# Designing a nanobody against a bacterial nucleotidyl transferase domain

The binder covered a surface where the end of a helix runs into a loop, presenting exposed leucines, backbone groups available for hydrogen bonding, and an aspartate. Beside it lay a helical patch bearing tyrosine and arginine. The target was a bacterial polymerase nucleotidyl transferase domain-containing protein, and the binder was a nanobody (VHH).

Target sequence: MNIKTVKEYEYYRKNWRDYSNRLKSEVLKVLPDAEVYVFGSVVRGNTHPTSDIDVLIVSREFKNIKKRIETHAQLRLLFLDIPFEFHLITPEKLPFYKKMAKGAIVRV

Starting nanobody: EVQLVESGGGLVQAGGSLRLSCAASGSIRDIGLMGWYRQAPGKQRVVVASITSGGSTAYSNSVKGRFTISRDNAKNTVYLQMNSLKPEDTAVYYCWLRDKGFRTYWGQGTQVTVSS

Here is the predicted structure of the unmutated complex.
């Protein structure tokens, strides 16, 4: 891992709110019912230099596995330069993620 | 202040090739991600290719192997080489870029029509 790559990851982690807001804007264009959350180490403020930004995207449309796969691929293309880790779930799974996050989860 | 000028669209027969160009001008200092969207009539706009400032690329499955994205950082220009064109590629193609201040800029779009 070169020094520039580590510095770029550190910058994205420190500015995760700005990146997450832009992600939410793009998601809502195709999924008006969606909710977006960030969870894990970036919310706690205790990150490793190579940690990703864990993002939870909640929509009823993700019952359709084809829609979920297509959405994931499009988001990766839109944010190729940002270290997001996308979790695309239906609303029924949200309580599980909130429990596992142990309070380190923020709605965007 | 920032203008994106697209060129290279047009009418082409299936199996043919086109090369799209998009030059950015104006007060642009730090370009990050550049890419191409397309939108066919009555369909959602989709990203078909992206390229980072470091030269890493990604493609949608529908164009992988047929399209090549490249950029010339000195000219602030992004290109899309489109080979083995299909009627399904008929769309308005938009270039876009995102600067490191998180501003997104969009071109006016260029029509690509692939006849069977």
């Amino acid at each position: 891992m070169n020094i520039k790559t580590v510095k770029e990851y550190e910058y994205y982690r420190k500015n995760w709110r700005d990146y997450s807001n832009r992600l939410k804007s793009e998601v809502l264009k195709v999924l008006p019912d969606a909710e977006v959350y960030v969870f894990g180490s970036v919310v706690r403020g205790n990150t490793h230099p190579t940690s990703d930004i864990d993002v939870l995207i909640v929509s009823r449309e993700f019952k359709n596995i084809k829609k979920r796969i297509e959405t994931h691929a499009q988001l990766r293309l839109l944010f190729l330069d940002i270290p997001f880790e996308f979790h695309l779930i239906t609303p029924e799974k949200l309580p599980f993620y909130k429990k596992m996050a142990k309070g380190a989860i923020v709605r965007v | 202040e920032v203008q994106l000028v697209e060129s290279g669209g047009g009418l082409v027969q299936a199996g043919g090739s086109l090369r799209l160009s998009c030059a950015a001008s104006g007060s642009i200092r730090d370009i990050g991600l550049m890419g191409w969207y397309r939108q066919a009539p009555g369909k959602q706009r989709v990203v078909v290719a992206s390229i980072t400032s470091g030269g890493s690329t990604a493609y949608s499955n529908s164009v992988k192997g047929r399209f090549t994205i490249s950029r010339d950082n000195a000219k602030n220009t992004v290109y899309l080489q489109m080979n083995s064109l299909k009627p399904e590629d008929t769309a308005v193609y938009y270039c876009w870029l995102r600067d490191k201040g998180f501003r997104t800029y969009w071109g006016q779009g260029t029509q690509v029509t692939v006849s069977s």

All structures and binding outcomes here were computed predictions, not measurements. Residues are numbered sequentially along each chain, not by an antibody scheme. Every mutation was made in the nanobody and judged against the template, meaning the best design up to that point.

## 1. p.Leu33His + p.Phe102Tyr

Leu33 in CDR1 rested on target Asp81, while Phe102 in CDR3 lay against target Tyr19 and Arg22 and hydrogen-bonded to Arg22 through its backbone. With these mutations, predicted binding came out far weaker than for the template, which was kept. No reliable docked arrangement emerged. Both changes added polarity at hydrophobic side chains, but their effects could not be separated.

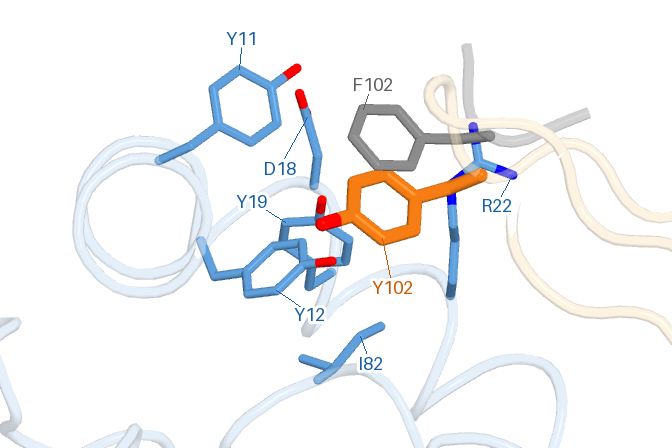
Close-up of p.Phe102Tyr, laid onto the earlier design's pose near target Tyr19 and Arg22, with the old side chain gray, the new one orange and target residues blue. These views use one predicted model apiece and draw its polar contacts as dashes; the text goes by what most predictions agree on, which may be fewer bonds.

## 2. p.Ser56Arg + p.Ala58Glu

In CDR2, Ser56 grazed target Leu80 and Ala58 leaned on it. This pair improved predicted affinity and became the template. Arg56 packed against Leu80 and hydrogen-bonded to its backbone, despite approaching the similarly charged target Arg76. Glu58 contacted target Leu77 as well as Leu80. The longer side chains probably helped by covering more of the exposed leucines.

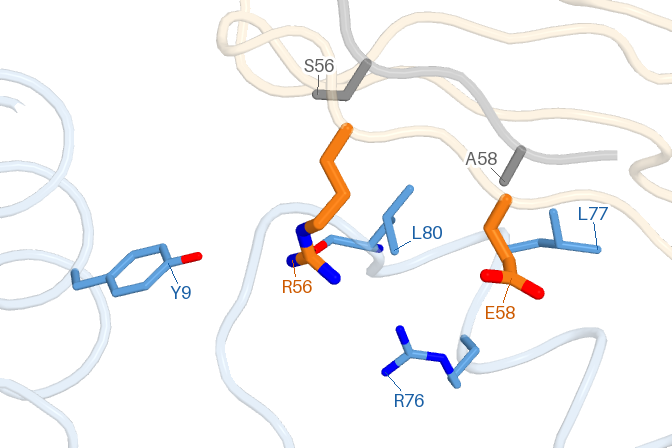
Close-up of p.Ser56Arg + p.Ala58Glu with target Tyr9, Arg76, Leu77 and Leu80.

## 3. p.Ile28Thr + p.Asp30Asn

Neither Ile28 nor Asp30 in CDR1 touched the target consistently. Predicted affinity was essentially neither gained nor lost, so the template stood. The replacements also stayed clear of the target, which likely explained the tolerance.

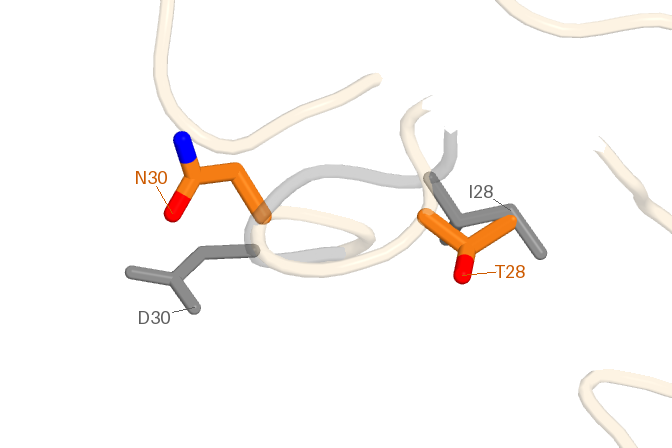
Close-up of p.Ile28Thr + p.Asp30Asn, with no target residue near enough to draw.

## 4. p.Ser50Thr + p.Phe102Trp

Ser50 in CDR2 lay against target Leu77 and hydrogen-bonded to its backbone, and Phe102 now touched target Asp18, Tyr19 and Arg22. The sequence containing both mutations was predicted to bind more tightly and was carried forward. Thr50 preserved the serine's contacts. Trp102 left Asp18, kept Tyr19 and Arg22, and reached target Phe79 and Ile82, although framework Val47 lost its backbone hydrogen bond to target Gln74. Broader hydrophobic coverage was a plausible cause, but the threonine may have contributed too.

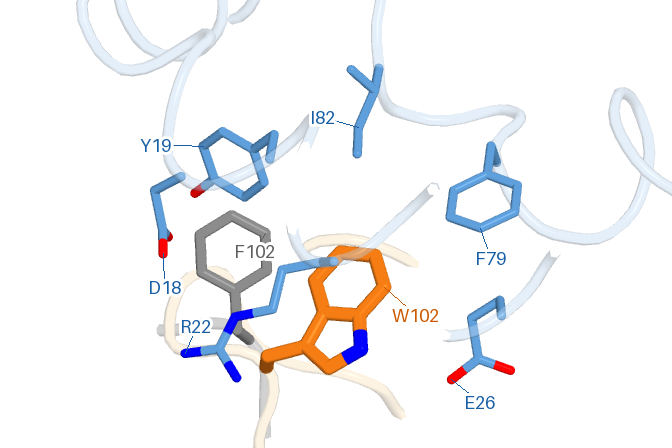
Close-up of p.Phe102Trp with target Asp18, Tyr19, Arg22, Phe79 and Ile82.

## 5. p.Arg56Tyr + p.Tyr59Phe

Arg56 sat on target Leu80 near Arg76, while Tyr59 in CDR2 only brushed target Leu77. Against the template, this variant was predicted to be far weaker and was discarded. Tyr56 abandoned Leu80 for target Met1, whereas Phe59 remained marginal. Binder Lys100 also lost its hold on target Tyr12 and Tyr19 and approached the like-charged Lys4. The nanobody seemed to have shifted, and new contacts from its Val47 and Trp96 did not compensate.

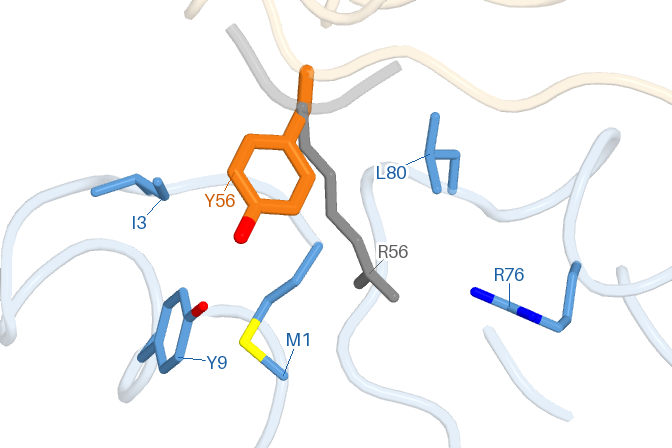
Close-up of p.Arg56Tyr with target Met1, Tyr9, Arg76 and Leu80.

## 6. p.Gly32Arg + p.Trp102Asn

Gly32 in CDR1 skimmed target Tyr12 and Asp81, and Trp102 spanned target Tyr19, Arg22, Phe79 and Ile82. With these mutations, modelled binding came out weaker, and the template was retained. Arg32 made only glancing contacts. Asn102 kept Tyr19 and hydrogen-bonded to target Asp18 and Arg22, but no longer reached Phe79 or Ile82. Polar bonds were probably a poor exchange for the ring's packing, though Arg32 may have shared the cost.

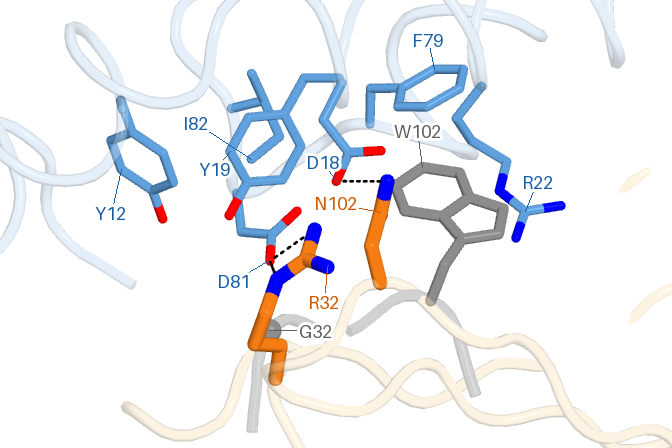
Close-up of p.Gly32Arg + p.Trp102Asn with target Tyr12, Tyr19, Arg22, Phe79, Asp81 and Ile82.

## 7. p.Ser53Tyr + p.Asp99Thr

Ser53 in CDR2 lightly touched target Lys4 and Glu8, and Asp99 in CDR3 had no persistent partner. The pair raised predicted affinity and entered the template. Tyr53 merely grazed Glu8 and Thr99 stayed off the target, so these contacts did not explain the gain.

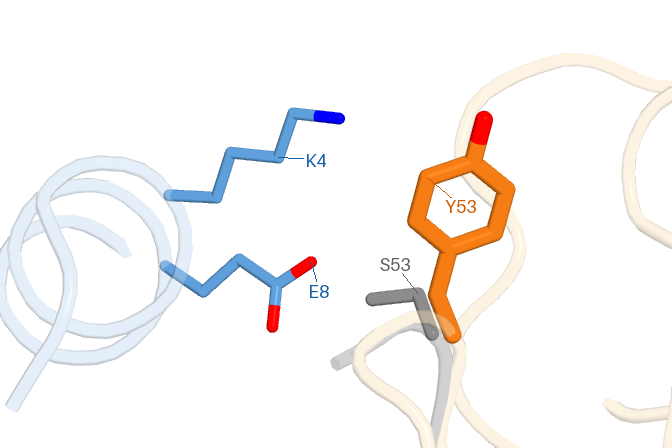
Close-up of p.Ser53Tyr with target Lys4 and Glu8.

## 8. p.Arg56Lys + p.Glu58Asn

In this template, Arg56 hydrogen-bonded to target Tyr9 and the Leu80 backbone. Glu58 formed a salt bridge with target Arg76 and lay across Leu77 and Leu80. As a result of the mutations, predicted affinity fell, and they were dropped. Both new residues touched the leucines, but the hydrogen bonds and salt bridge disappeared. Lysine lacks arginine's branched set of donors and asparagine lacks glutamate's charge, so either loss could have mattered.

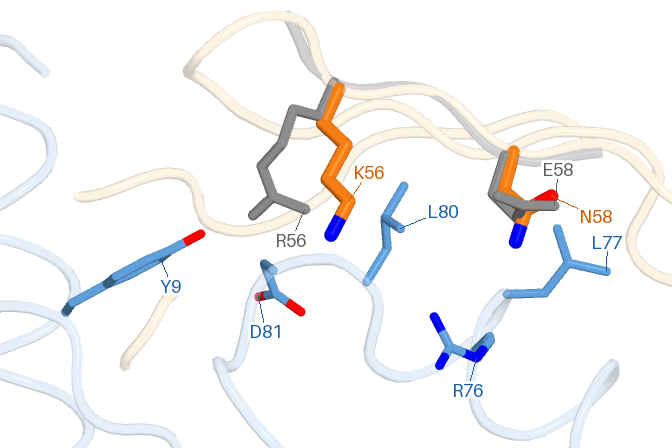
Close-up of p.Arg56Lys + p.Glu58Asn with target Tyr9, Arg76, Leu77 and Leu80.

## 9. p.Leu33Tyr

Leu33 nestled against target Leu78 and Asp81. The sequence containing tyrosine was predicted to bind far more loosely and was set aside. It yielded no trustworthy complex. Because this mutation stood alone, it showed that position 33 was sensitive, perhaps because a large, rigid ring could not fit against the end of the target helix.

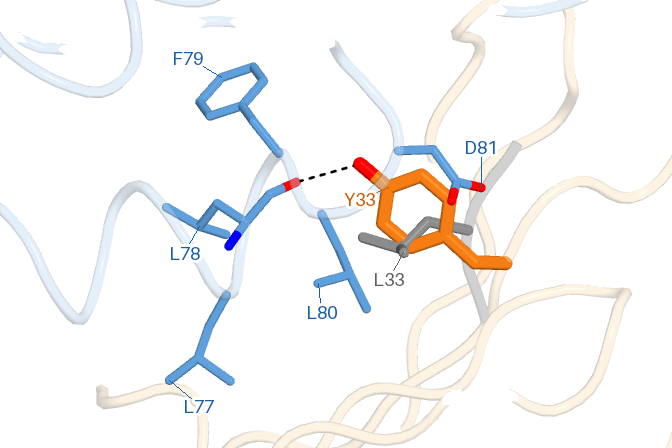
Close-up of p.Leu33Tyr with target Leu77 through Asp81.

## 10. p.Gly32Pro + p.Leu33Ile

Gly32 lay at the fringe of target Tyr12 and Asp81, next to Leu33 on Leu78 and Asp81. Compared with the template, the variant was predicted to be weaker and was not adopted. Pro32 packed on Asp81, and Ile33 kept Asp81 but traded Leu78 for Leu80. Binder Arg56 lost its bond to the Leu80 backbone, and binder Lys100 let go of target Tyr12 and Tyr19. Proline's rigidity or isoleucine's branching near the backbone may have altered how the nanobody sat.

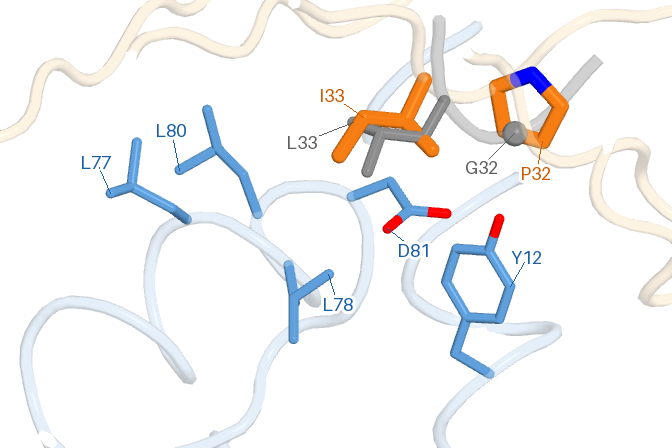
Close-up of p.Gly32Pro + p.Leu33Ile with target Tyr12, Leu78, Leu80 and Asp81.

## 11. p.Tyr59Asn + p.Gly101Val

Tyr59 brushed target Leu77, and Gly101 in CDR3 brushed target Arg22. With these mutations, computed binding came out about equal to the template, which stayed in place. Asn59 still only grazed Leu77, and Val101 grazed target Tyr11 and Arg22. Both positions appeared to be peripheral.

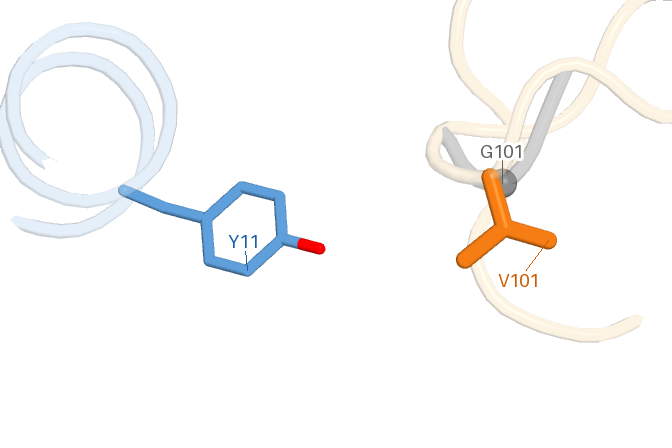
Close-up of p.Gly101Val with target Tyr11.

## 12. p.Tyr59Trp

Tyr59 again offered only its faint contact with target Leu77. Tryptophan left predicted affinity about as it was and was not kept. The larger ring gained no real contact. Tolerance of both asparagine and tryptophan here suggested that the loss in trial 5 came mainly from replacing Arg56.

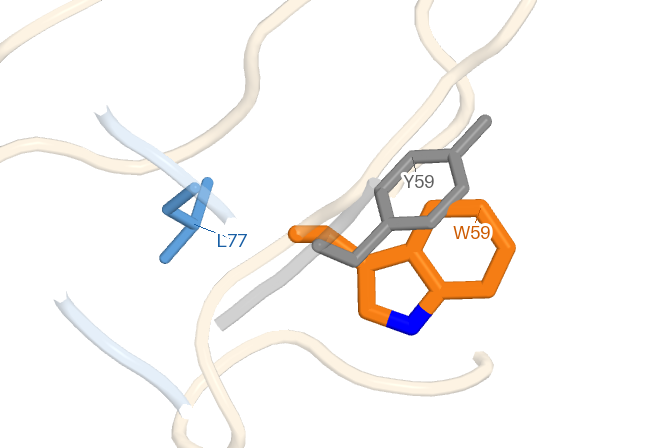
Close-up of p.Tyr59Trp with target Leu77.

## 13. p.Thr104Gln

Thr104 in CDR3 made no lasting contact with the target. As a result of this mutation, predicted affinity rose, and the variant became the template. Gln104 made no lasting contact either, leaving the gain unexplained by the interface.

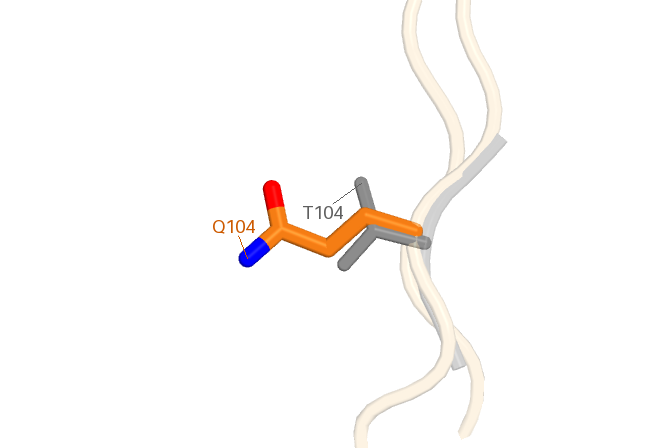
Close-up of p.Thr104Gln, with no target residue within drawing range.

## 14. p.Leu33Asn + p.Tyr59Gly

Leu33 now touched target Leu78, Leu80 and Asp81, while Tyr59 remained at the edge of Leu77. The sequence containing this pair was predicted to bind far more loosely, and the template held. Asn33 hydrogen-bonded to Asp81 and the Leu78 backbone but stopped packing on either leucine, and Gly59 stayed marginal. Binder Val47 lost target Leu78, and binder Trp102 lost target Ile82. The new bonds likely could not replace leucine's hydrophobic fit, although glycine may also have loosened CDR2.

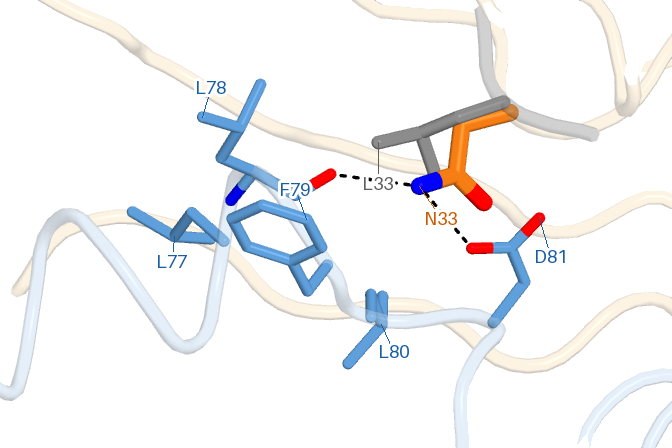
Close-up of p.Leu33Asn with target Leu77 through Asp81.

## 15. p.Leu33Asn + p.Lys100Asp

Leu33 held the same contacts, and Lys100 in CDR3 lay along target Tyr11 and Tyr12, with a backbone hydrogen bond to Tyr19. Against the template, predicted binding was far weaker, and the pair was rejected. No dependable binding mode was found. Asn33 had already accompanied a large loss, so any separate cost of swapping the long lysine for a short acid remained unknown.

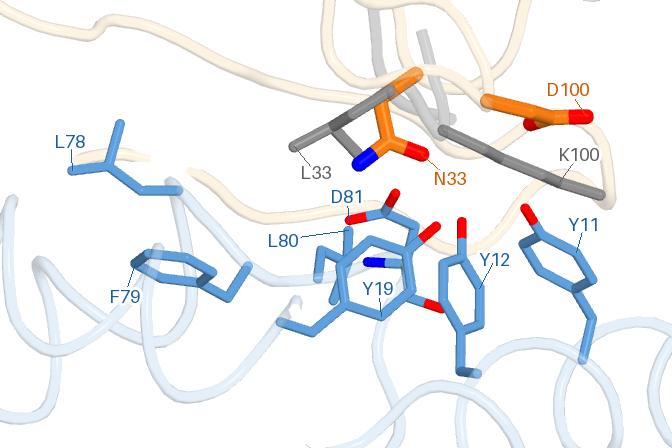
Close-up of p.Leu33Asn + p.Lys100Asp, laid onto the earlier design's pose near target Tyr11, Tyr12, Tyr19, Leu78 and Asp81.

## 16. p.Tyr53Pro + p.Trp102Phe

Tyr53 by now rested on target Lys4, and Trp102 covered target Tyr19, Arg22, Phe79 and Ile82. With these mutations, predicted binding came out weaker, leaving the template unchanged. Pro53 lost Lys4 and only skimmed Glu8, while Phe102 reached the same residues as tryptophan. The lost lysine contact, a constrained CDR2 or the smaller ring could each have contributed.

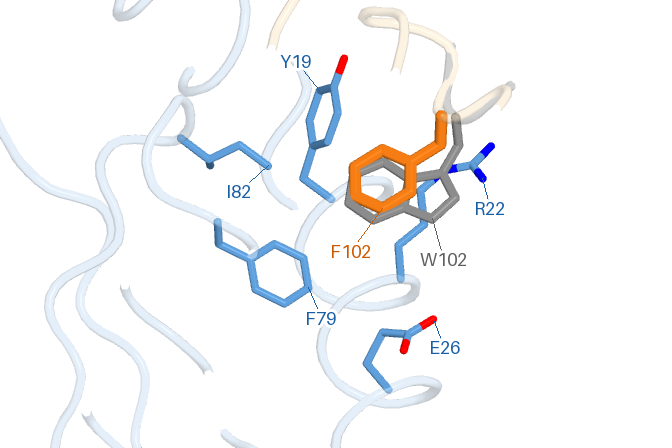
Close-up of p.Trp102Phe with target Tyr19, Arg22, Phe79 and Ile82.

## The final design

The best design was the template from trial 13, carrying p.Ser50Thr + p.Ser53Tyr + p.Ser56Arg + p.Ala58Glu + p.Asp99Thr + p.Phe102Trp + p.Thr104Gln. It was predicted to bind far better than the starting nanobody, with a confidently modelled interface.

Final nanobody: EVQLVESGGGLVQAGGSLRLSCAASGSIRDIGLMGWYRQAPGKQRVVVATITYGGRTEYSNSVKGRFTISRDNAKNTVYLQMNSLKPEDTAVYYCWLRTKGWRQYWGQGTQVTVSS

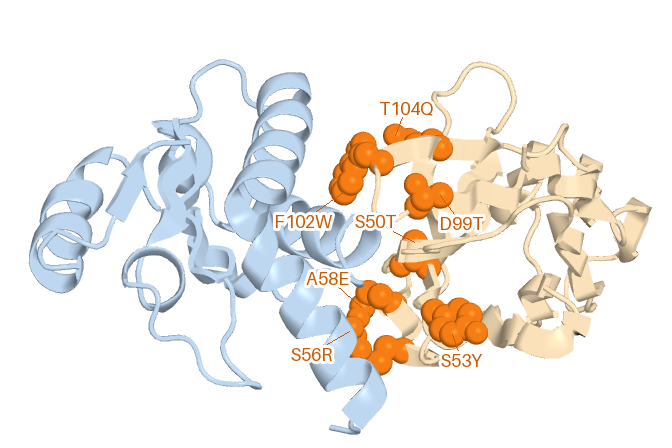
The whole final complex, with the target pale blue, the binder pale orange and side chains that differ from the start as orange spheres.

## What this target wanted from a binder

The predictions favored hydrophobic coverage of target Leu77, Leu78 and Leu80, secured by hydrogen bonds to their backbone. Binder Leu33, Val47, Thr52 and Glu58 supplied packing, while Thr50, Arg56 and Arg98 supplied the bonds. Arg98, never mutated, also formed a salt bridge with target Asp81. Arginine at 56, which reached target Tyr9, was favored together with glutamate at 58, although the glutamate's salt bridge to Arg76 was absent from the final model.

On the neighboring patch, the predictions favored a large aromatic at binder position 102, with tryptophan spanning target Tyr19, Arg22, Phe79 and Ile82. Binder Lys100 lay along target Tyr11 and Tyr12, and binder Tyr53 covered target Lys4. Thr99 and Gln104 came with gains but had no evident interface role, and positions 28, 30, 59 and 101 tolerated some substitutions.

Above all, the predictions argued against replacing Leu33: every variant that did so fared worse, though only tyrosine was tested alone. They also disfavored the variants that removed Arg56 or Trp102, put arginine or proline at position 32, or exchanged hydrophobic packing for a small polar side chain.